Designing a minibinder against FlgA

The target is the flagella basal body P-ring formation protein FlgA, from Gammaproteobacteria.

Target sequence: MRWPALLLLTLPIAAHAAPAQLVVSVASGAHETVTYRYPLEAVKQELDLRESARYDVALKDKATGRDVCREAQYKTGLLLTLRPLAANGSGSQSVEVVGQVSELASLTDGAKLSCGTNQEISLAHRAFSDTVVVEQNRSRAIVIDGQHTVILKMQ

Starting binder sequence: MSKSEQIRLIVKAFYGVNNDGEIEPKLLDEIVEAFLEALKYDDLDEFKNFMKSELPDEYEEIKDLVEIVYEHFKKKNQ

Here is the predicted structure of the unmutated complex.
Amino acid sequence: MRWPALLLLTLPIAAHAAPAQLVVSVASGAHETVTYRYPLEAVKQELDLRESARYDVALKDKATGRDVCREAQYKTGLLLTLRPLAANGSGSQSVEVVGQVSELASLTDGAKLSCGTNQEISLAHRAFSDTVVVEQNRSRAIVIDGQHTVILKMQ
Amino acid sequence: MSKSEQIRLIVKAFYGVNNDGEIEPKLLDEIVEAFLEALKYDDLDEFKNFMKSELPDEYEEIKDLVEIVYEHFKKKNQ
Repeated sequence: MRWPALLLLTLPIAAHAAPAQLVVSVASGAHETVTYRYPLEAVKQELDLRESARYDVALKDKATGRDVCREAQYKTGLLLTLRPLAANGSGSQSVEVVGQVSELASLTDGAKLSCGTNQEISLAHRAFSDTVVVEQNRSRAIVIDGQHTVILKMQ
Repeated sequence: MSKSEQIRLIVKAFYGVNNDGEIEPKLLDEIVEAFLEALKYDDLDEFKNFMKSELPDEYEEIKDLVEIVYEHFKKKNQ
């Protein structure tokens, strides 16, 4: 006894799992928390969370003898590089985190010229590195000098 | 930066990867205050038990956060 193939209407389950993602959140002082999402197959990612500020440069141009005044910029804050390492097959992801924190050490007035005052700037830079292992649906943290918090989660 | 301010940053960043990034300011304050009191306990199990008793409705959501804060203040990684 043969019956018709009425079971041909089974829908194929096109399970398109989104690529696994590394979710990264950064909280710093008075700034709004920012969130980034990276595919785990991504190579290196840079996060430049620094802010620019201005300072005055006043110099005498040796060629013309004229005073020249202009703005210059400096950056402070967090600069990160995230590098996902090879998966170990256990459902966890190792992430290399390398970065620096830049802070204004001093900004003082120097020479006064006709168009403005020269400012002398000094920045302090602190480098750091860490490797974190992030398991599925778990959160891991890196706290930098108590001033910046980076939280990573694998989704 | 004070302990309160540090805890506040950790909590904000945690919610950045969880709960769609949403946290009510009142709840944020309650969590920070609970952690400040919890820091009186050096033992991890006592720390967890205190947080669970203070924030019973949130505890399952914040389990990882509790361990993150404990590790930051009581166990230092190099």

All structures and binding outcomes here are computed predictions, not measurements.

1. The starting design is our first template, and the change is H to I at position 72. In the binder's helix 4, H72 rests against target V143. The prediction puts this mutant about level with the template, which stays as it is. I72 keeps that contact, so the imidazole seems dispensable. Binder D20 gains a salt bridge to target R37 and binder I68 reaches target R140, with no evident benefit.

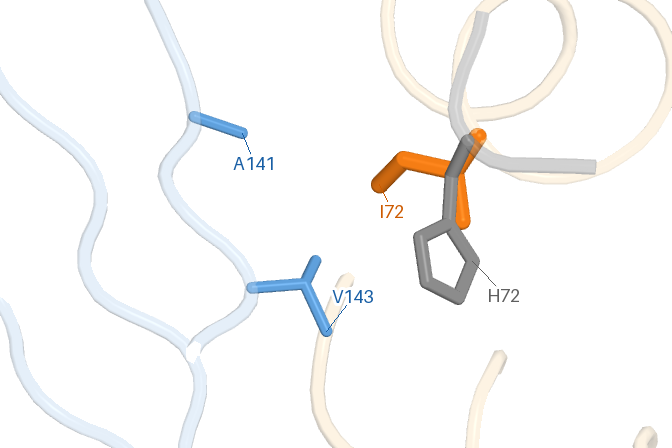
H to I at position 72 near target A141 and V143, with the old side chain gray, the new one orange and target residues blue. The close-ups each come from a single predicted structure, whose polar contacts are dashed; the text follows the consensus of the predictions, so the two can differ.

2. Next is E to K at position 22, a loop residue with no steady hold on the target. Adding this change is predicted to tighten binding, and the mutant becomes the template. K22 makes no lasting contact either, although binder D64 now leans on target S139. The charge reversal may act indirectly, but the contacts do not show how.

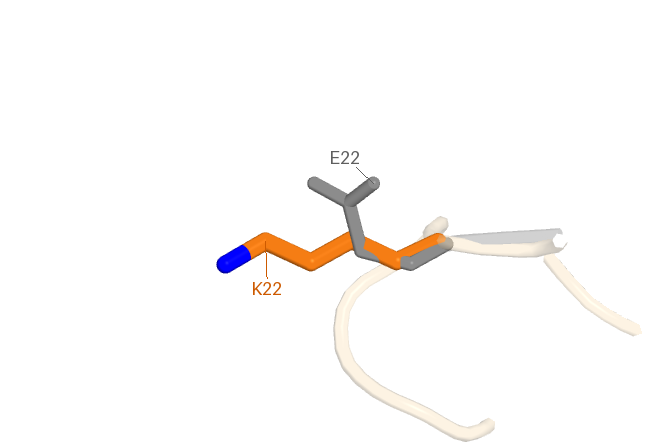
E to K at position 22, with no target residue close enough to draw.

3. Two changes come together: V to A at position 17 and D to E at position 64. V17, in helix 1, touches target V23, V24, S25, I151 and K153. D64, in helix 4, lies against target R138 and S139, forming a salt bridge with the former and a hydrogen bond to the latter's backbone. I read the prediction as a probable gain in affinity, and both changes join the template. A17 touches only target I151, while E64 keeps all of the aspartate's contacts. Binder K12 gains a hydrogen bond to the target H31 backbone, binder N18 gains one to target S139, and binder M1 reaches target G146. Binder F14 and I68 ease away from target S139 and A141, respectively. A smaller residue 17 may let helix 1 settle differently, but neither change can take the credit alone.

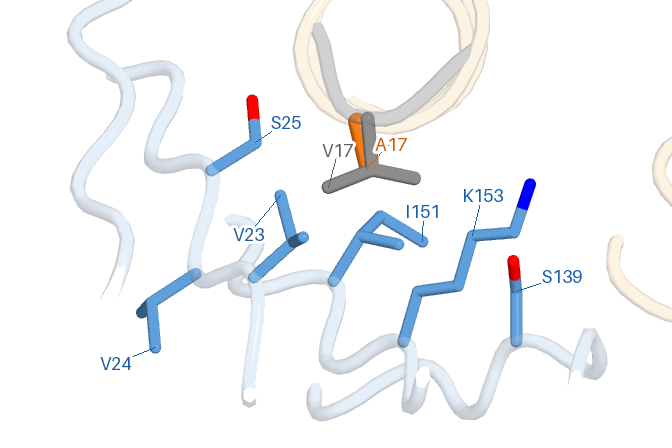
V to A at position 17, with target V23, V24, S25, S139, I151 and K153.

4. This mutant has F to L at position 14, where the helix 1 ring only grazes target S139 and I151. The modelled binder is likely far looser than the template. No reliable bound arrangement emerges, and such faint contacts do not explain the loss. Perhaps the ring supports the binder's own fold.

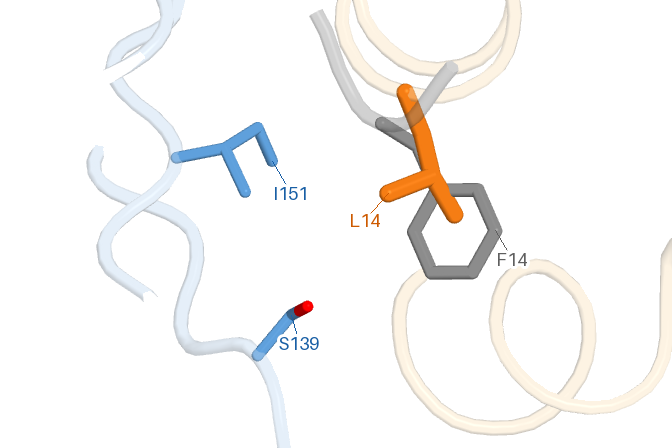
F to L at position 14, beside target S139 and I151.

5. The change is K to N at position 12. From helix 1, K12 hydrogen-bonds to the target backbone at loop residues G29 and H31. Putting asparagine here is expected to weaken binding greatly. The binder cannot be placed with confidence; asparagine is plausibly too short to reach that loop, and it also lacks lysine's charge.

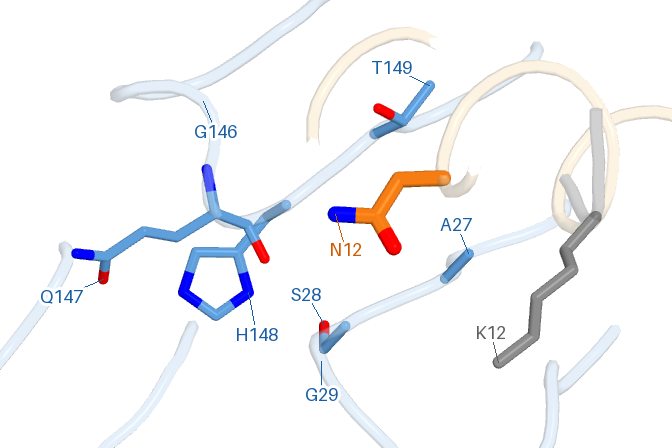
K to N at position 12, laid onto the template's pose, with target residues including A27, S28, G29 and Q147.

6. Now comes L to K at position 9, where the helix 1 leucine nestles against target A27, S28, G29 and Q147. My read is a large drop in predicted affinity. K9 trades that packing for hydrogen bonds to the backbone of target G29 and H31, plus a backbone-mediated one with target T33. Binder I68 regains target A141, but binder M1 and Q6 lose target G146, and binder I10 loses target V143. The new polar bonds apparently cannot replace a snug nonpolar fit.

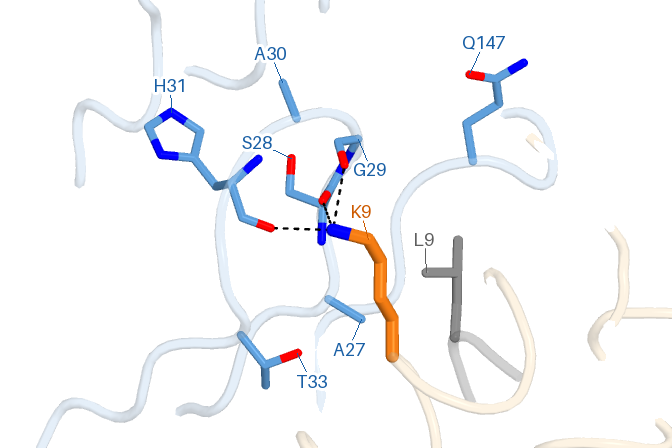
L to K at position 9, with target A27 through H31, T33 and Q147.

7. In helix 4, the change is I to V at position 68, which sits against target S139. This mutant is computed to bind much more loosely than the template. V68 only brushes target S139 and A141. Valine is just one carbon smaller, which suggests that the full reach of isoleucine matters here.

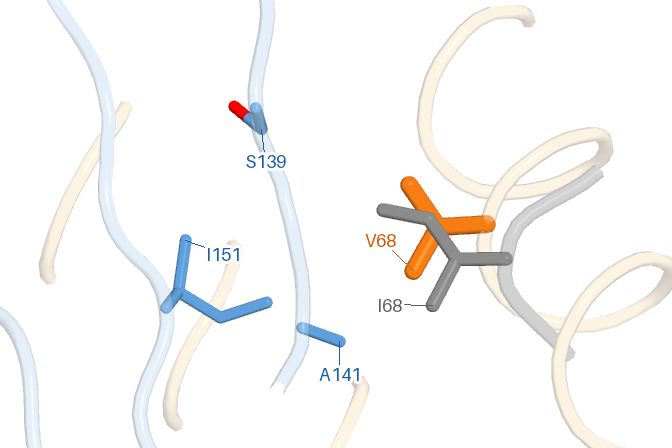
I to V at position 68, near target S139, A141 and I151.

8. The change is A to K at position 13. A13, in helix 1, makes a backbone hydrogen bond with target S25 and tucks against target T149 and I151. Introducing lysine should make predicted binding far weaker. No convincing complex results, probably because a long, charged side chain cannot fit where a methyl group meets the target's strands.

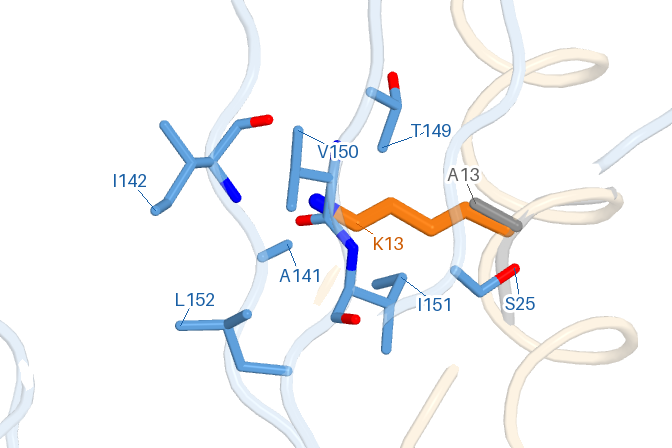
A to K at position 13, laid onto the template's pose, with target residues including S25, T149 and I151.

9. This mutant combines L to K at position 9 with A to K at position 13. L9 normally covers target A27 through G29 and Q147, while A13 meets target S25, T149 and I151. I take the prediction as a probable large loss of affinity. The binder again finds no dependable placement, so neither lysine appears to compensate for the other.

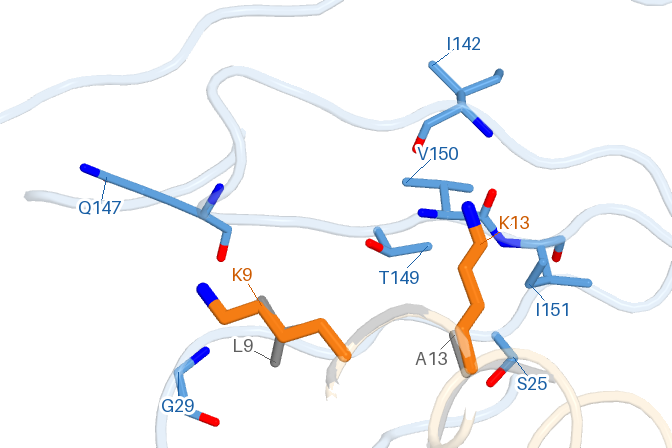
L to K at position 9 and A to K at position 13, laid onto the template's pose, with target residues including G29, Q147, T149 and I151.

10. Next is E to N at position 64. E64 contacts target R138 and S139, with a salt bridge to the arginine and a hydrogen bond to the serine backbone. Predicted binding is on par with the template, so E64 stays. N64 gives up the salt bridge but keeps the packing and hydrogen bond, suggesting that the charge is optional. Binder F14 regains target S139, and binder K12 loses its bond to target H31.

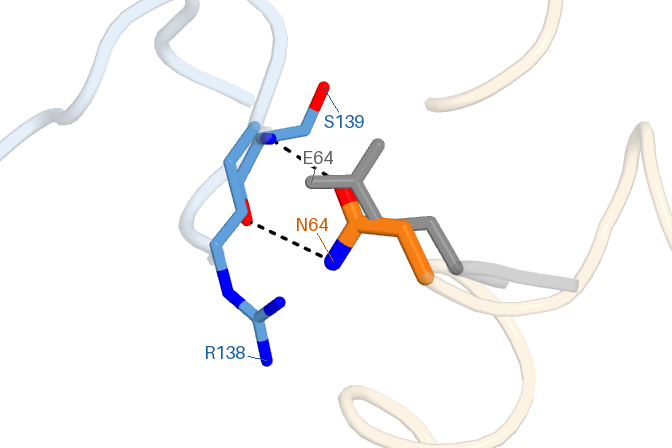
E to N at position 64, beside target R138 and S139.

11. At the same site, E to W at position 64 replaces the glutamate that engages target R138 and S139. Adding tryptophan is expected to make binding much weaker. W64 still lies against R138, but has no salt bridge and no hold on S139. Binder F14 and K12 respond as in the previous mutant, and binder I68 regains target A141. Aspartate, glutamate and asparagine all bond to the S139 backbone, so losing that bond, or accommodating the bulky ring, is the likely cost.

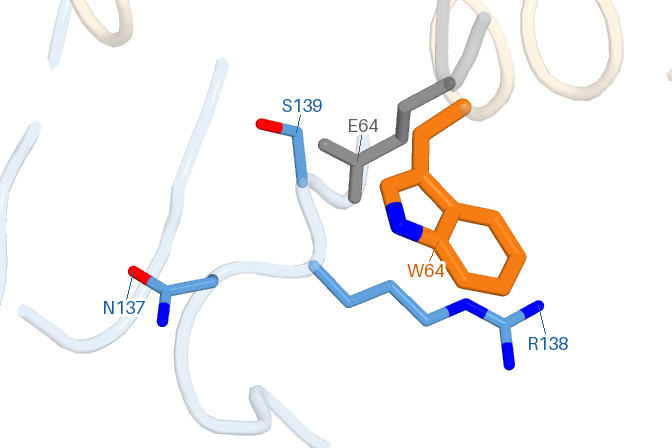
E to W at position 64, with target N137, R138 and S139.

12. The change is G to T at position 16, where helix 1 makes a backbone hydrogen bond with target T35. My reading is a steep fall in computed affinity. There is no trustworthy bound structure to inspect, but glycine probably permits a close approach that a branched side chain obstructs.

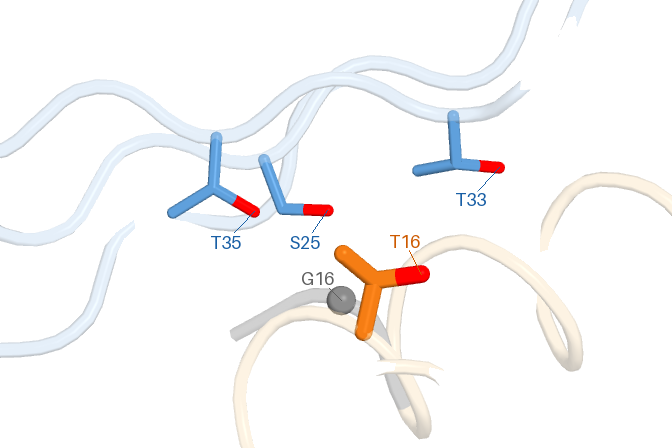
G to T at position 16, near target S25, T33 and T35.

13. Here F to H at position 14 accompanies G to S at position 16. F14 skims target S139 and I151, and G16 bonds to target T35. The modelled binder is likely looser than the template. H14 settles against target I151, while S16 touches target T33 and hydrogen-bonds to T35. The backbone bond with target S25 passes from binder A13 to A17, and binder E64 adds a bond to target S139. Binder A13 also loses target T149, and binder K12 loses target H31. Serine may nudge the helix out of its seat, though its effect cannot be separated from the histidine's.

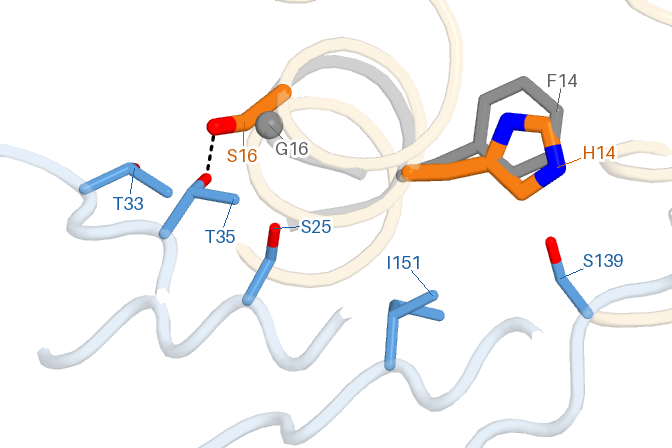
F to H at position 14 and G to S at position 16, with target S25, T33, T35, S139 and I151.

14. This mutant carries L to E at position 9, replacing the leucine against target A27, S28, G29 and Q147. With glutamate, predicted binding should be far weaker. E9 retains A27 and bonds to the G29 backbone, but the remaining packing goes. Binder M1, Q6 and K12 lose target Q147, G146 and H31, respectively. Since either charge fares badly, the site seems to prefer a nonpolar side chain.

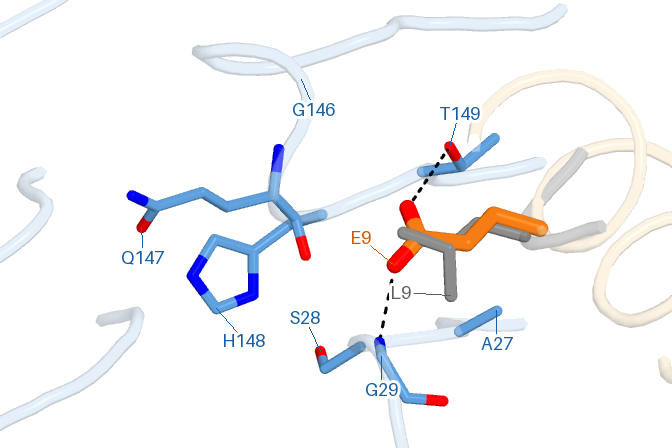
L to E at position 9, with target A27 through G29 and G146 through T149.

15. Now M to Q at position 1 is paired with L to K at position 9. M1, in the binder's N-terminal loop, touches target G146 and Q147; L9 covers target A27 through G29 and Q147. I read this as probably a major loss of predicted affinity. The binder shifts, with Q1 against target G29 and K9 bonding as in mutant 6. Binder I68, E71 and H72 pick up target A141, V143 and G146, respectively, but binder Q6 loses target G146 and binder I10 loses target V143 and T149. K9 alone is already costly, and glutamine offers no apparent rescue.

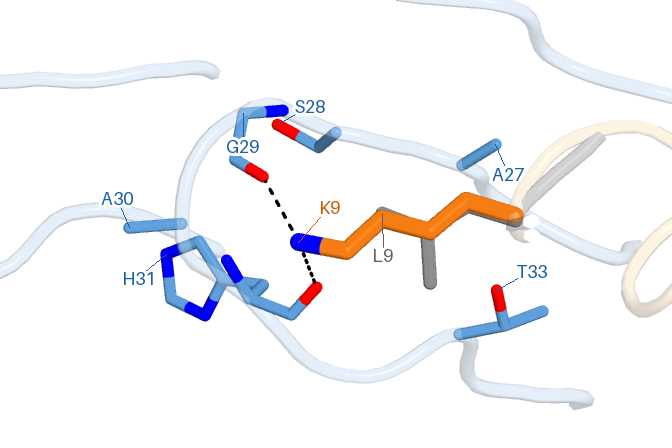
L to K at position 9, with the old binder laid onto the new pose, near target A27 through H31 and T33.

16. The changes are A to N at position 13 and A to L at position 17. Both alanines touch target I151, and A13 also meets target S25 and T149. The mutant is predicted to be far looser than the template. Its position on the target is uncertain. Both side chains grow, so crowding is plausible, but this pair cannot tell us which is responsible.

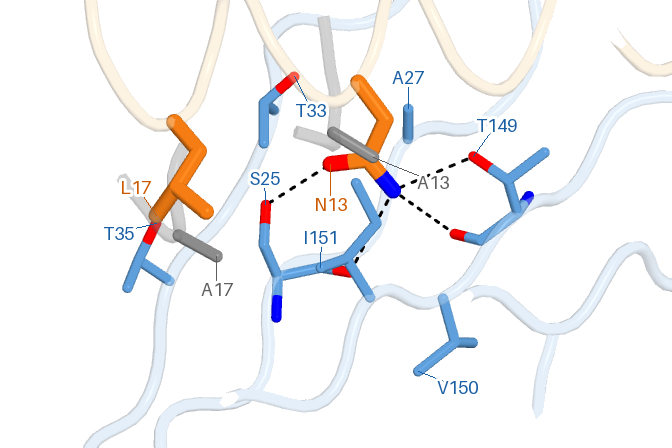
A to N at position 13 and A to L at position 17, with target residues including S25, T35, T149 and I151.

17. This mutant has only A to N at position 13, the alanine facing target S25, T149 and I151. Adding it is expected to weaken binding greatly. Again no credible complex forms, so asparagine is enough to explain the previous result, and the effect of L17 remains unknown. As with lysine, the likely trouble is a larger, polar group in a methyl-sized space.

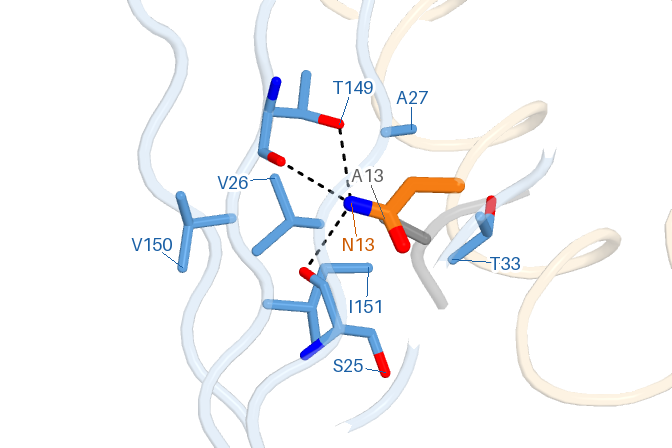
A to N at position 13, with target residues including S25, A27, T149 and I151.

The best design overall is mutant 3, carrying E to K at position 22, V to A at position 17 and D to E at position 64. It is predicted to bind far better than the start, with a confidently modelled interface.

Final binder sequence: MSKSEQIRLIVKAFYGANNDGKIEPKLLDEIVEAFLEALKYDDLDEFKNFMKSELPDEYEEIKELVEIVYEHFKKKNQ

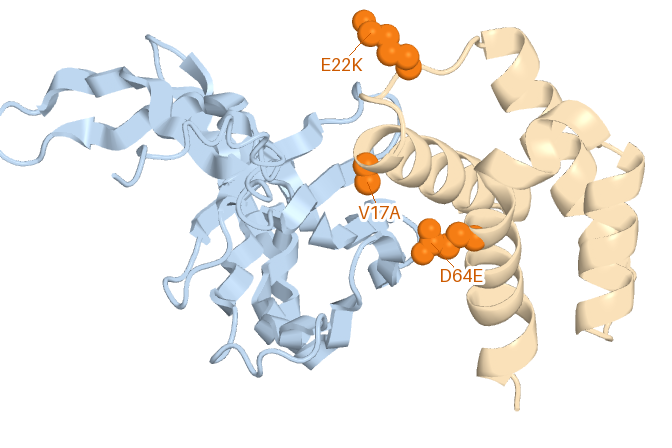
The whole final complex, with the target pale blue, the binder pale orange and side chains that differ from the start as orange spheres.

Against FlgA, the predictions favor a binder whose helix 1 lies close to the target's strands, presenting small residues: A13, G16 and, less certainly, A17. Around these they favor nonpolar L9 against target A27 through G29, long K12 reaching the target's loop backbone, and F14 despite its light contact. In helix 4, they prefer isoleucine to valine at 68 and a polar residue at 64, charged or not, that bonds to the target S139 backbone. Position 72 accepts histidine or isoleucine, and K22 is favored without steady contact. They disfavor charge at 9, added bulk at 13 or 16, shorter side chains at 12 or 68, and tryptophan at 64.